# Designing a minibinder for heparan sulfate 2-O-sulfotransferase 1

Target, from Protostomia: MFLMRREIEKDWFGLTKPPIYINIVRDPLDRLVSYYYFIRYGDDFRPTIKRRKAGNRETFDDCVKRDGEDCSPENLWMQIPFFCGHWSECWNPGSQWALEQAKQNLVHHYLVVGVTEELGDFIAVLEATLPRFFKGAVQLYNSGRKSHLRKTTKKVTPLPETIEKIHDSKIWAMENEFYEFALQQFHFIKHQTFDLVNGEYVEKGNRFMYEKIRPR

Starting binder: GHHFHSGFFFKLILYEDDGEYYIVFHSGPDPFYFSTGNPEEIALALLAFLLLLADFGDFFDFDDDDDDDDDGERFERAFEEFLEFLRRRRRRQ

In silico complex, binder last:
Amino acid sequence: MFLMRREIEKDWFGLTKPPIYINIVRDPLDRLVSYYYFIRYGDDFRPTIKRRKAGNRETFDDCVKRDGEDCSPENLWMQIPFFCGHWSECWNPGSQWALEQAKQNLVHHYLVVGVTEELGDFIAVLEATLPRFFKGAVQLYNSGRKSHLRKTTKKVTPLPETIEKIHDSKIWAMENEFYEFALQQFHFIKHQTFDLVNGEYVEKGNRFMYEKIRPR
Amino acid sequence: GHHFHSGFFFKLILYEDDGEYYIVFHSGPDPFYFSTGNPEEIALALLAFLLLLADFGDFFDFDDDDDDDDDGERFERAFEEFLEFLRRRRRRQ
Repeated sequence: MFLMRREIEKDWFGLTKPPIYINIVRDPLDRLVSYYYFIRYGDDFRPTIKRRKAGNRETFDDCVKRDGEDCSPENLWMQIPFFCGHWSECWNPGSQWALEQAKQNLVHHYLVVGVTEELGDFIAVLEATLPRFFKGAVQLYNSGRKSHLRKTTKKVTPLPETIEKIHDSKIWAMENEFYEFALQQFHFIKHQTFDLVNGEYVEKGNRFMYEKIRPR
Repeated sequence: GHHFHSGFFFKLILYEDDGEYYIVFHSGPDPFYFSTGNPEEIALALLAFLLLLADFGDFFDFDDDDDDDDDGERFERAFEEFLEFLRRRRRRQ
């Protein structure tokens, strides 16, 4: 893997400051719904850019009811393959091997992976563990009353019937398993971080600050 | 330079070398790089990236057969605009 070569090369040359990997994930259905409405209503940065669309003004609920392609569970297969990597099997929706690989990569290659649903806590964890990069980030985040600059105001919350139908799919179950795994890892790190801040100083340069929950 | 693998949706690689701070946004075949000698700008850039992700799920379609859009450039432009907004707000505080 390209990133593995780079890490090995730096370690091999006696690097004093190895690269630090972080990432963020989101509830897989919430992510799909947001994307569904994003491609239909565009963004403010490039309003003239057109994406190929199906069912232009159709709600996510109506799309799911008719078993539409743009809202099918296969569209959920995104966070697993991104963490799984470059192998063709990573991009085969429903691959159990890809799910296991994604969990392994999350644990072994990232210092911390946050969740968008707890973004403020993620920023707090990052400031506490990486002050050289994130000093002042919590204050900056909190001082900006609105954390969102772009409107996605046309997003319609899915009906319970729609949610239930998506949740019955194998692809959702696998992507949700990965999300819950990431969330469990993040909660473990978050609680360790906040317990240390409440009771003890965190030493600078502690390379083993977090213990990870082993995948399967 | 080196290309990051397109199989990763987003990842952030944080790197410091000789007082210069680097953020590498790996978002498909064309990674976006940001660097500065000012650590306060690193915090702003990382905050901008995280807030942008919180508002938008997926800027990229890796399996799109109609591949006329430059998703890497789209993300880079959105990030730069959002970063500038945060810089203006910080100066007002």

All structures and outcomes here are computed, not measured.

## E16→V, L47→E, R74→K

Binder E16 forms salt bridges with target K17 and R132, L47 packs against target L140 and Y141, and R74 grazes target R46. What happens when all three mutate?

The modelled interface deteriorates, and no reliable pose emerges. Lost salt bridges or a charge against nonpolar residues could be responsible.

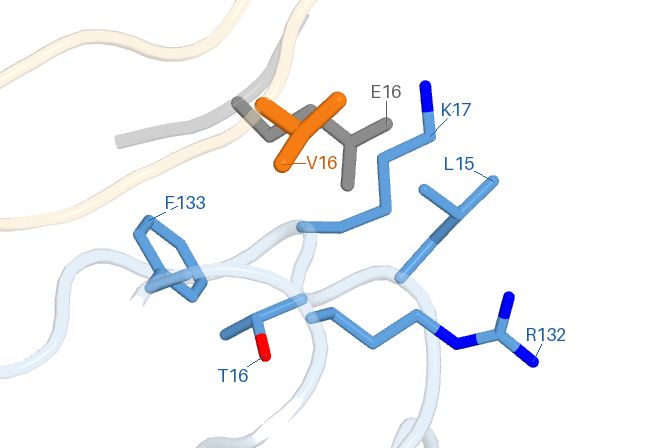
E16→V near target K17 and R132, with the old side chain gray, the new one orange and target residues blue. These views use one predicted model apiece and draw its polar contacts as dashes; the text follows the consensus of the predictions, so the two can differ.

## E16→W, P39→Y, L50→W

Besides E16's salt bridges, P39 brushes target R132 and F133, and L50 rests on target F122. How do three aromatics fare?

The predicted loss is large, again without a dependable pose. Crowding is plausible, though both candidates so far also remove E16's charge.

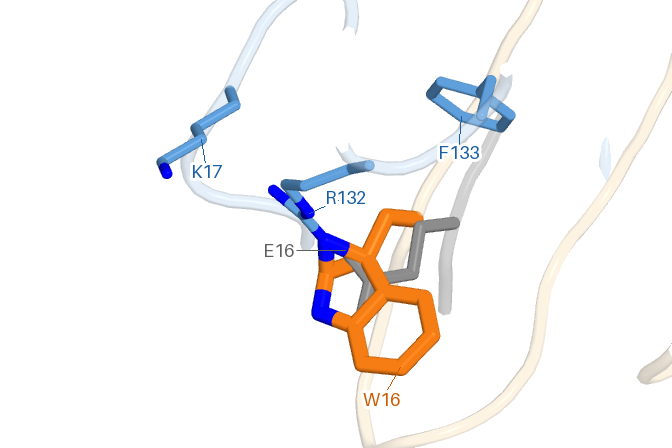
E16→W beside target K17, R132 and F133.

## L14→R

L14, in the first strand, pairs its backbone with target I20 and contacts target I22, F133 and F134. Can arginine substitute?

Predicted affinity hardly changes, and the starting binder remains the working design. R14 finds no stable partner, but the binder shifts and H5 reaches target Y21 and Y110, perhaps compensating.

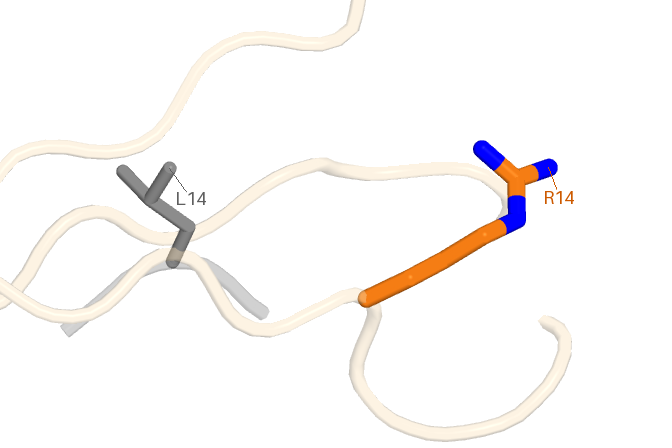
L14→R, with the old binder overlaid on the new pose and no target residue close enough to draw.

## L44→F

L44, in the first helix, leans on target L140. What does a ring do here?

The modelled interaction holds level, so leucine stays. F44 meets the same L140, suggesting that extra bulk adds little.

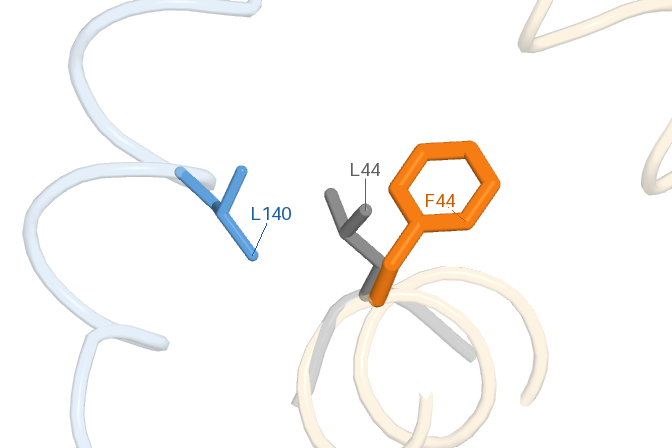
L44→F beside target L140.

## D70→E

D70, in the second helix, has no lasting target contact. Does a longer acid matter?

The modelled interface improves, and this becomes the working design. E70 just reaches target K50 in a shifted pose. Charge attraction may help, but so faint a contact explains little.

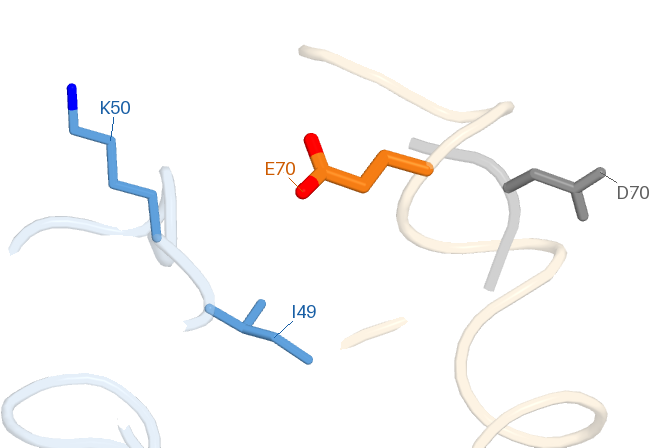
D70→E near target I49 and K50, with the old binder overlaid on the new pose.

## F9→G, F82→L

Loop residue F9 packs against target F82, G85 and H86, while the binder's own F82 meets target F45. What follows from removing both rings?

The pair is expected to enhance affinity and is kept. G9 only skims target F82, L82 has no steady partner, and D58 gains a salt bridge to target R31. Less bulk may let the binder settle differently.

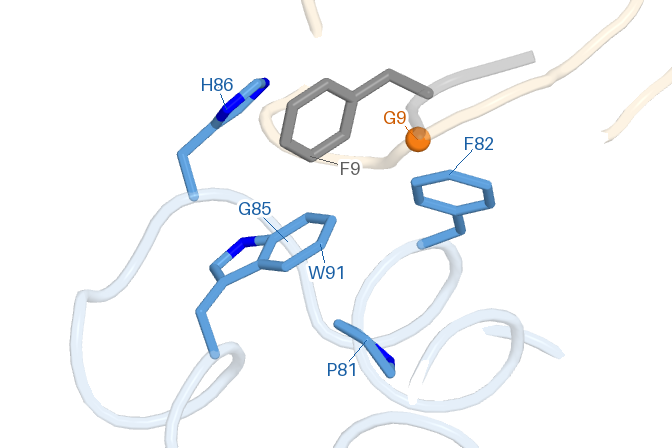
F9→G near target F82, G85 and H86.

## F10→L, L53→H, G57→I

Among these loop residues, F10 touches target F82 and hydrogen-bonds through its backbone to target N23, L53 grazes target I24, and G57 has no regular partner. How does the trio compare?

Predicted affinity is similar, and the candidate is set aside. L10 keeps the backbone bond, H53 brushes target R150, and I57 contacts target I24 and T116. Packing lost around target F133 may offset this.

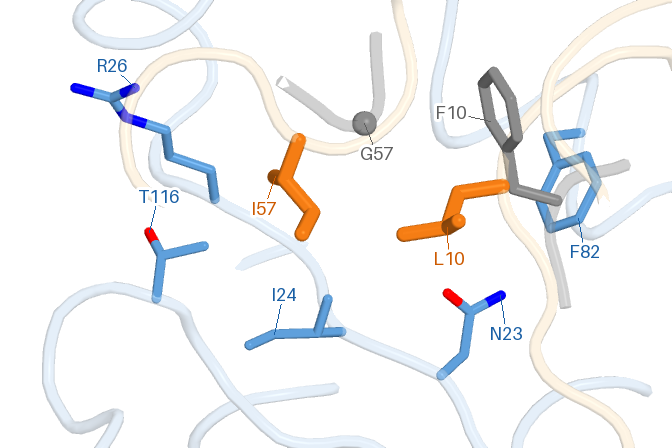
F10→L and G57→I among target N23, I24, F82 and T116.

## I13→V, L53→H, F85→E

Strand residue I13 touches target W12, P19 and Y21, L53 skims target I24, and helical F85 has no steady contact. What does this combination do?

The modelled interaction gets stronger, and all three carry forward. V13 retains target Y21, H53 hydrogen-bonds to target R150, and E85 stays unengaged. That bond may help, although L53→H brought no net gain in its earlier combination.

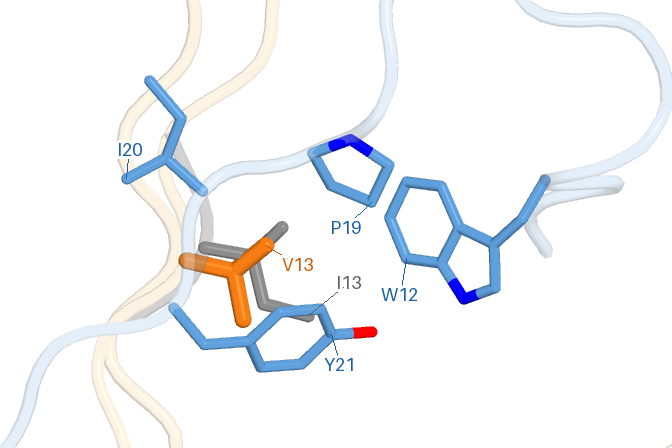
I13→V near target W12, P19 and Y21.

## A54→L, F56→P, R90→I

Loop residue A54 grazes target L149 and R150, F56 packs against target I24 and T116, and helical R90 meets target L140. How do the replacements fare?

They are expected to reduce affinity sharply. L54 reaches target L119 and L149, P56 moves to target R150 and T152, and I90 keeps L140. Proline may constrain the loop, whose D55 loses its bond to target S34.

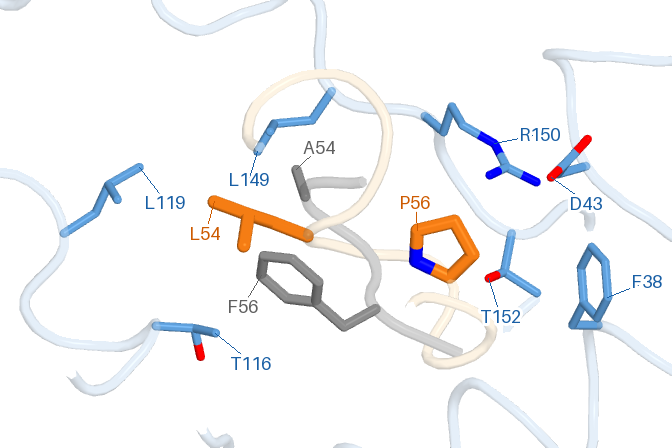
F56→P and A54→L near target T116, L119 and R150, with the old binder overlaid on the new pose.

## S6→D, F8→R

Neither loop residue holds a steady contact. What do charges bring?

The result is a predicted loss. D6 brushes target H86 and R8 packs against target F82 and W91, but the shifted binder loses contacts at K11 and P39, possibly outweighing those additions.

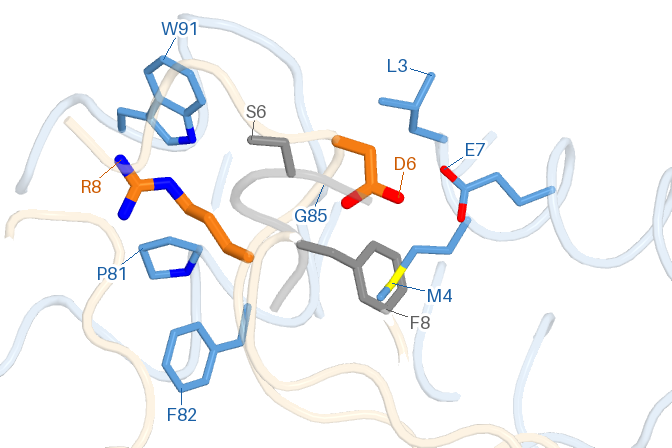
F8→R and S6→D with target F82 and W91.

## F32→S, L82→F

F32, in the third strand, rests on target M4, and L82 barely reaches target H148. What if one ring goes and another returns?

The modelled interface deteriorates greatly. F82 contacts target F45, L149 and R150, while S32 only grazes target L3 and R5. Lost strand packing or renewed bulk at 82 could explain it.

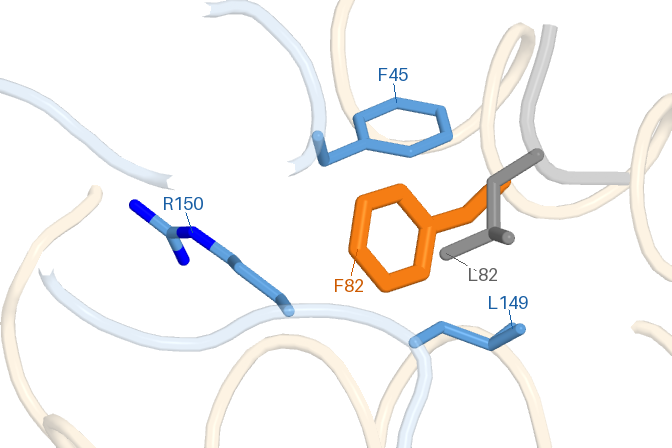
L82→F beside target F45, L149 and R150, with the old binder overlaid on the new pose.

## F75→G, E76→L

Both helical residues touch target M4. Does changing them matter?

The modelled interaction is about as strong, and neither is adopted. L76 keeps M4 and G75 skims target R46, so F75's ring seems dispensable in this pairing.

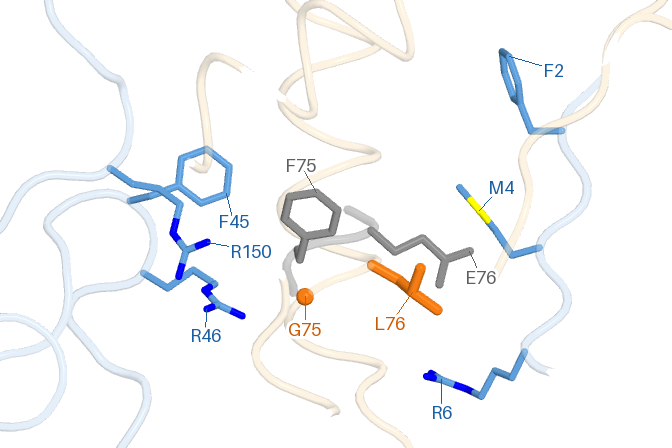
F75→G and E76→L near target M4 and R46.

## Y15→F, L44→I

Strand residue Y15 contacts target K10, W12, L15 and P19, while L44 now only grazes target L140. What do close analogues achieve?

Predicted affinity stays level, leaving the working design unchanged. F15 keeps all but K10, and I44 still brushes L140. The ring probably matters more than its hydroxyl.

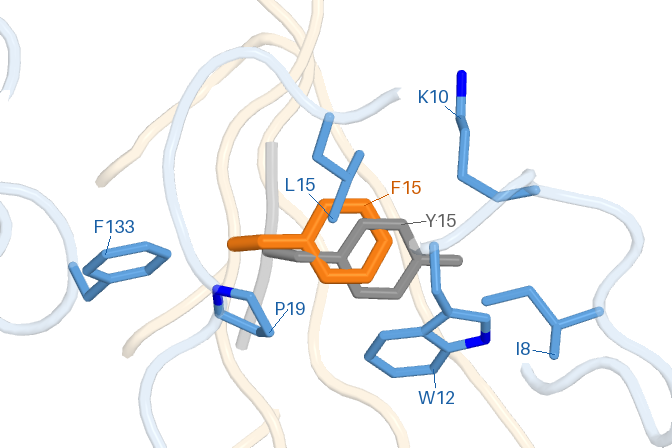
Y15→F among target K10, W12, L15 and P19.

## K11→M, L51→M, F79→G

Strand residue K11 lies against target Y21 and Y110. Helical L51 touches target Y141, S147 and L149 and pairs its backbone with target R150, while F79 meets target F2. What is the combined effect?

The modelled interaction gets much weaker. M11 keeps both tyrosines, but M51 contacts only target H148 and L149, and G79 skims target M1. Lost helix packing is a likely cause.

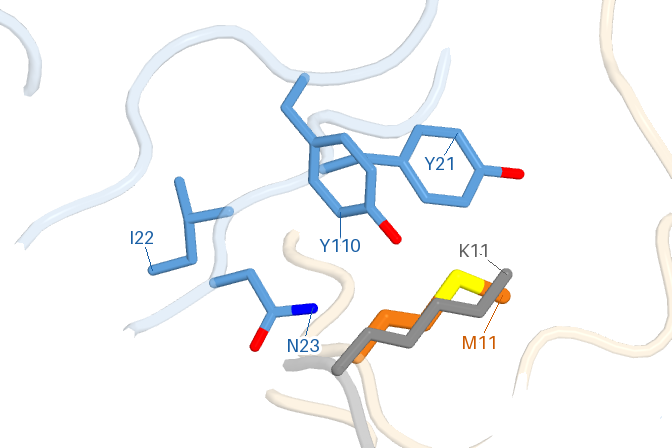
K11→M beside target Y21 and Y110.

## P39→I, F56→L, G72→A

P39 now packs against target R132 and F133, F56 meets target I24 and T116, and G72 grazes target M4. How do aliphatic replacements compare?

There is little predicted change, so none is retained. I39 keeps both partners, A72 reaches target F2, and L56 moves to target F38 and R150 through T152. Position 56 apparently can do without a ring.

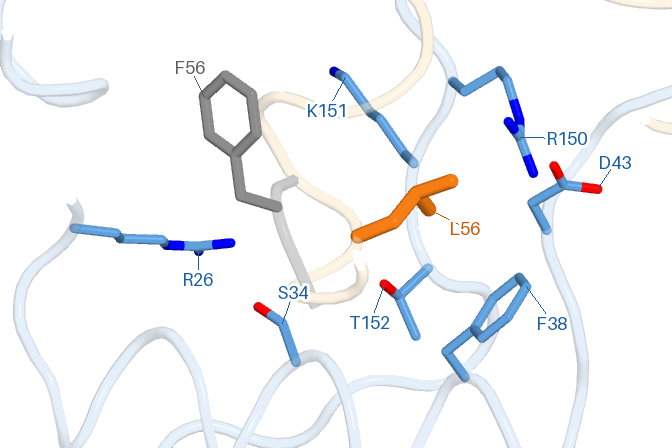
F56→L near target F38, R150, K151 and T152.

## L12→I, F62→V, D67→K

L12 packs and pairs its backbone with target I22, whereas loop residues F62 and D67 lack stable partners. What do these mutations yield?

A predicted gain makes this the working design. I12 preserves both interactions, V62 packs against target F82, and K67 remains free. The new packing, or isoleucine's preference for strands, may contribute.

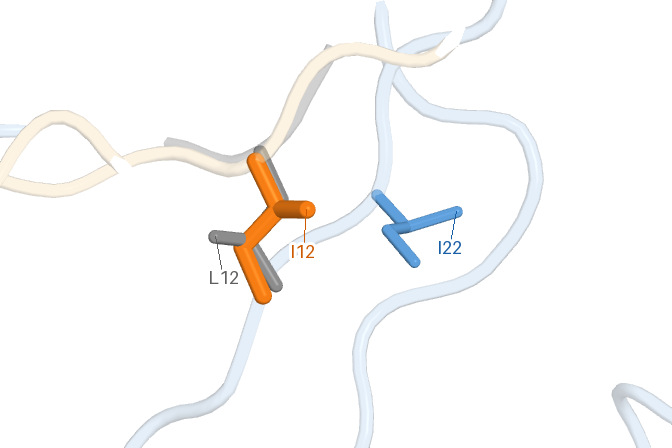
L12→I beside target I22.

## S6→D, D55→E, A78→V

S6 now hydrogen-bonds to target E9. D55 has a backbone bond to target R26, touches target T152 and forms a salt bridge with target K155, while A78 meets target F45. How does this candidate fare?

The modelled interface deteriorates. E55 keeps R26 and K155 and adds target S34, V78 moves to target H148, and D6 loses E9. Both candidates containing D6 lose ground, though neither isolates it.

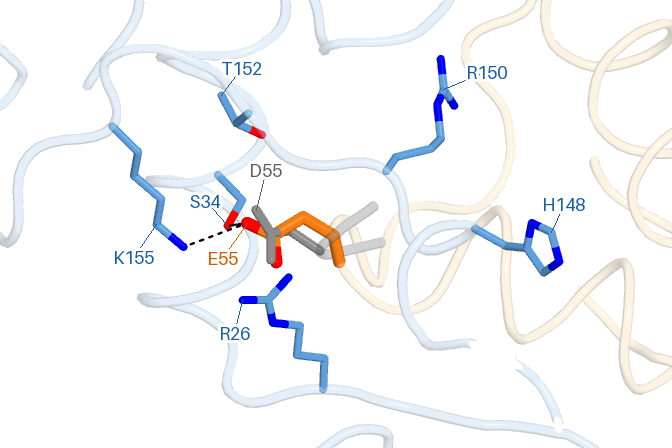
D55→E among target R26, S34 and K155.

## What this target wants

The best design carries F9→G, L12→I, I13→V, L53→H, F62→V, D67→K, D70→E, F82→L and F85→E. Its modelled interface is confident and far better than the starting one.

Final binder: GHHFHSGFGFKIVLYEDDGEYYIVFHSGPDPFYFSTGNPEEIALALLAFLLLHADFGDFFDVDDDDKDDEDGERFERAFEELLEELRRRRRRQ

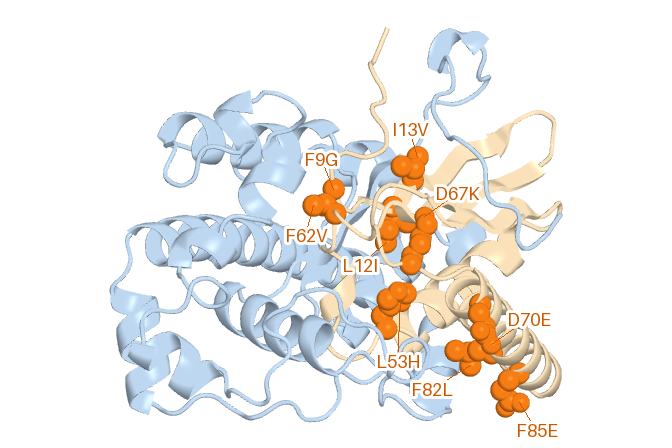
The final complex, with the target pale blue, the binder pale orange and mutated side chains as orange spheres.

The predictions favor a binder strand whose backbone at 12 and 14 pairs with target I22 and I20, with nonpolar side chains at 12 and 13, a ring at 15 and an acid at 16 facing target K17. They favor hydrophobic helix residues at 42, 43, 46, 47, 50 and 51, covering target F133, F134, L119, L140 and Y141. In the following loop, acids at 55, 58, 61 and 64 meet target K155, R150 and R51, while F60 and V62 cover target F82.

Smaller residues at 9 and 82 are favored together, as is glutamate at 70, whereas 44 tolerates several hydrophobic shapes. The predictions caution against replacing E16, charging 47, enlarging 50, removing the rings at 32 or 79, and placing proline at 56 or aspartate at 6, although each warning comes from combined mutations.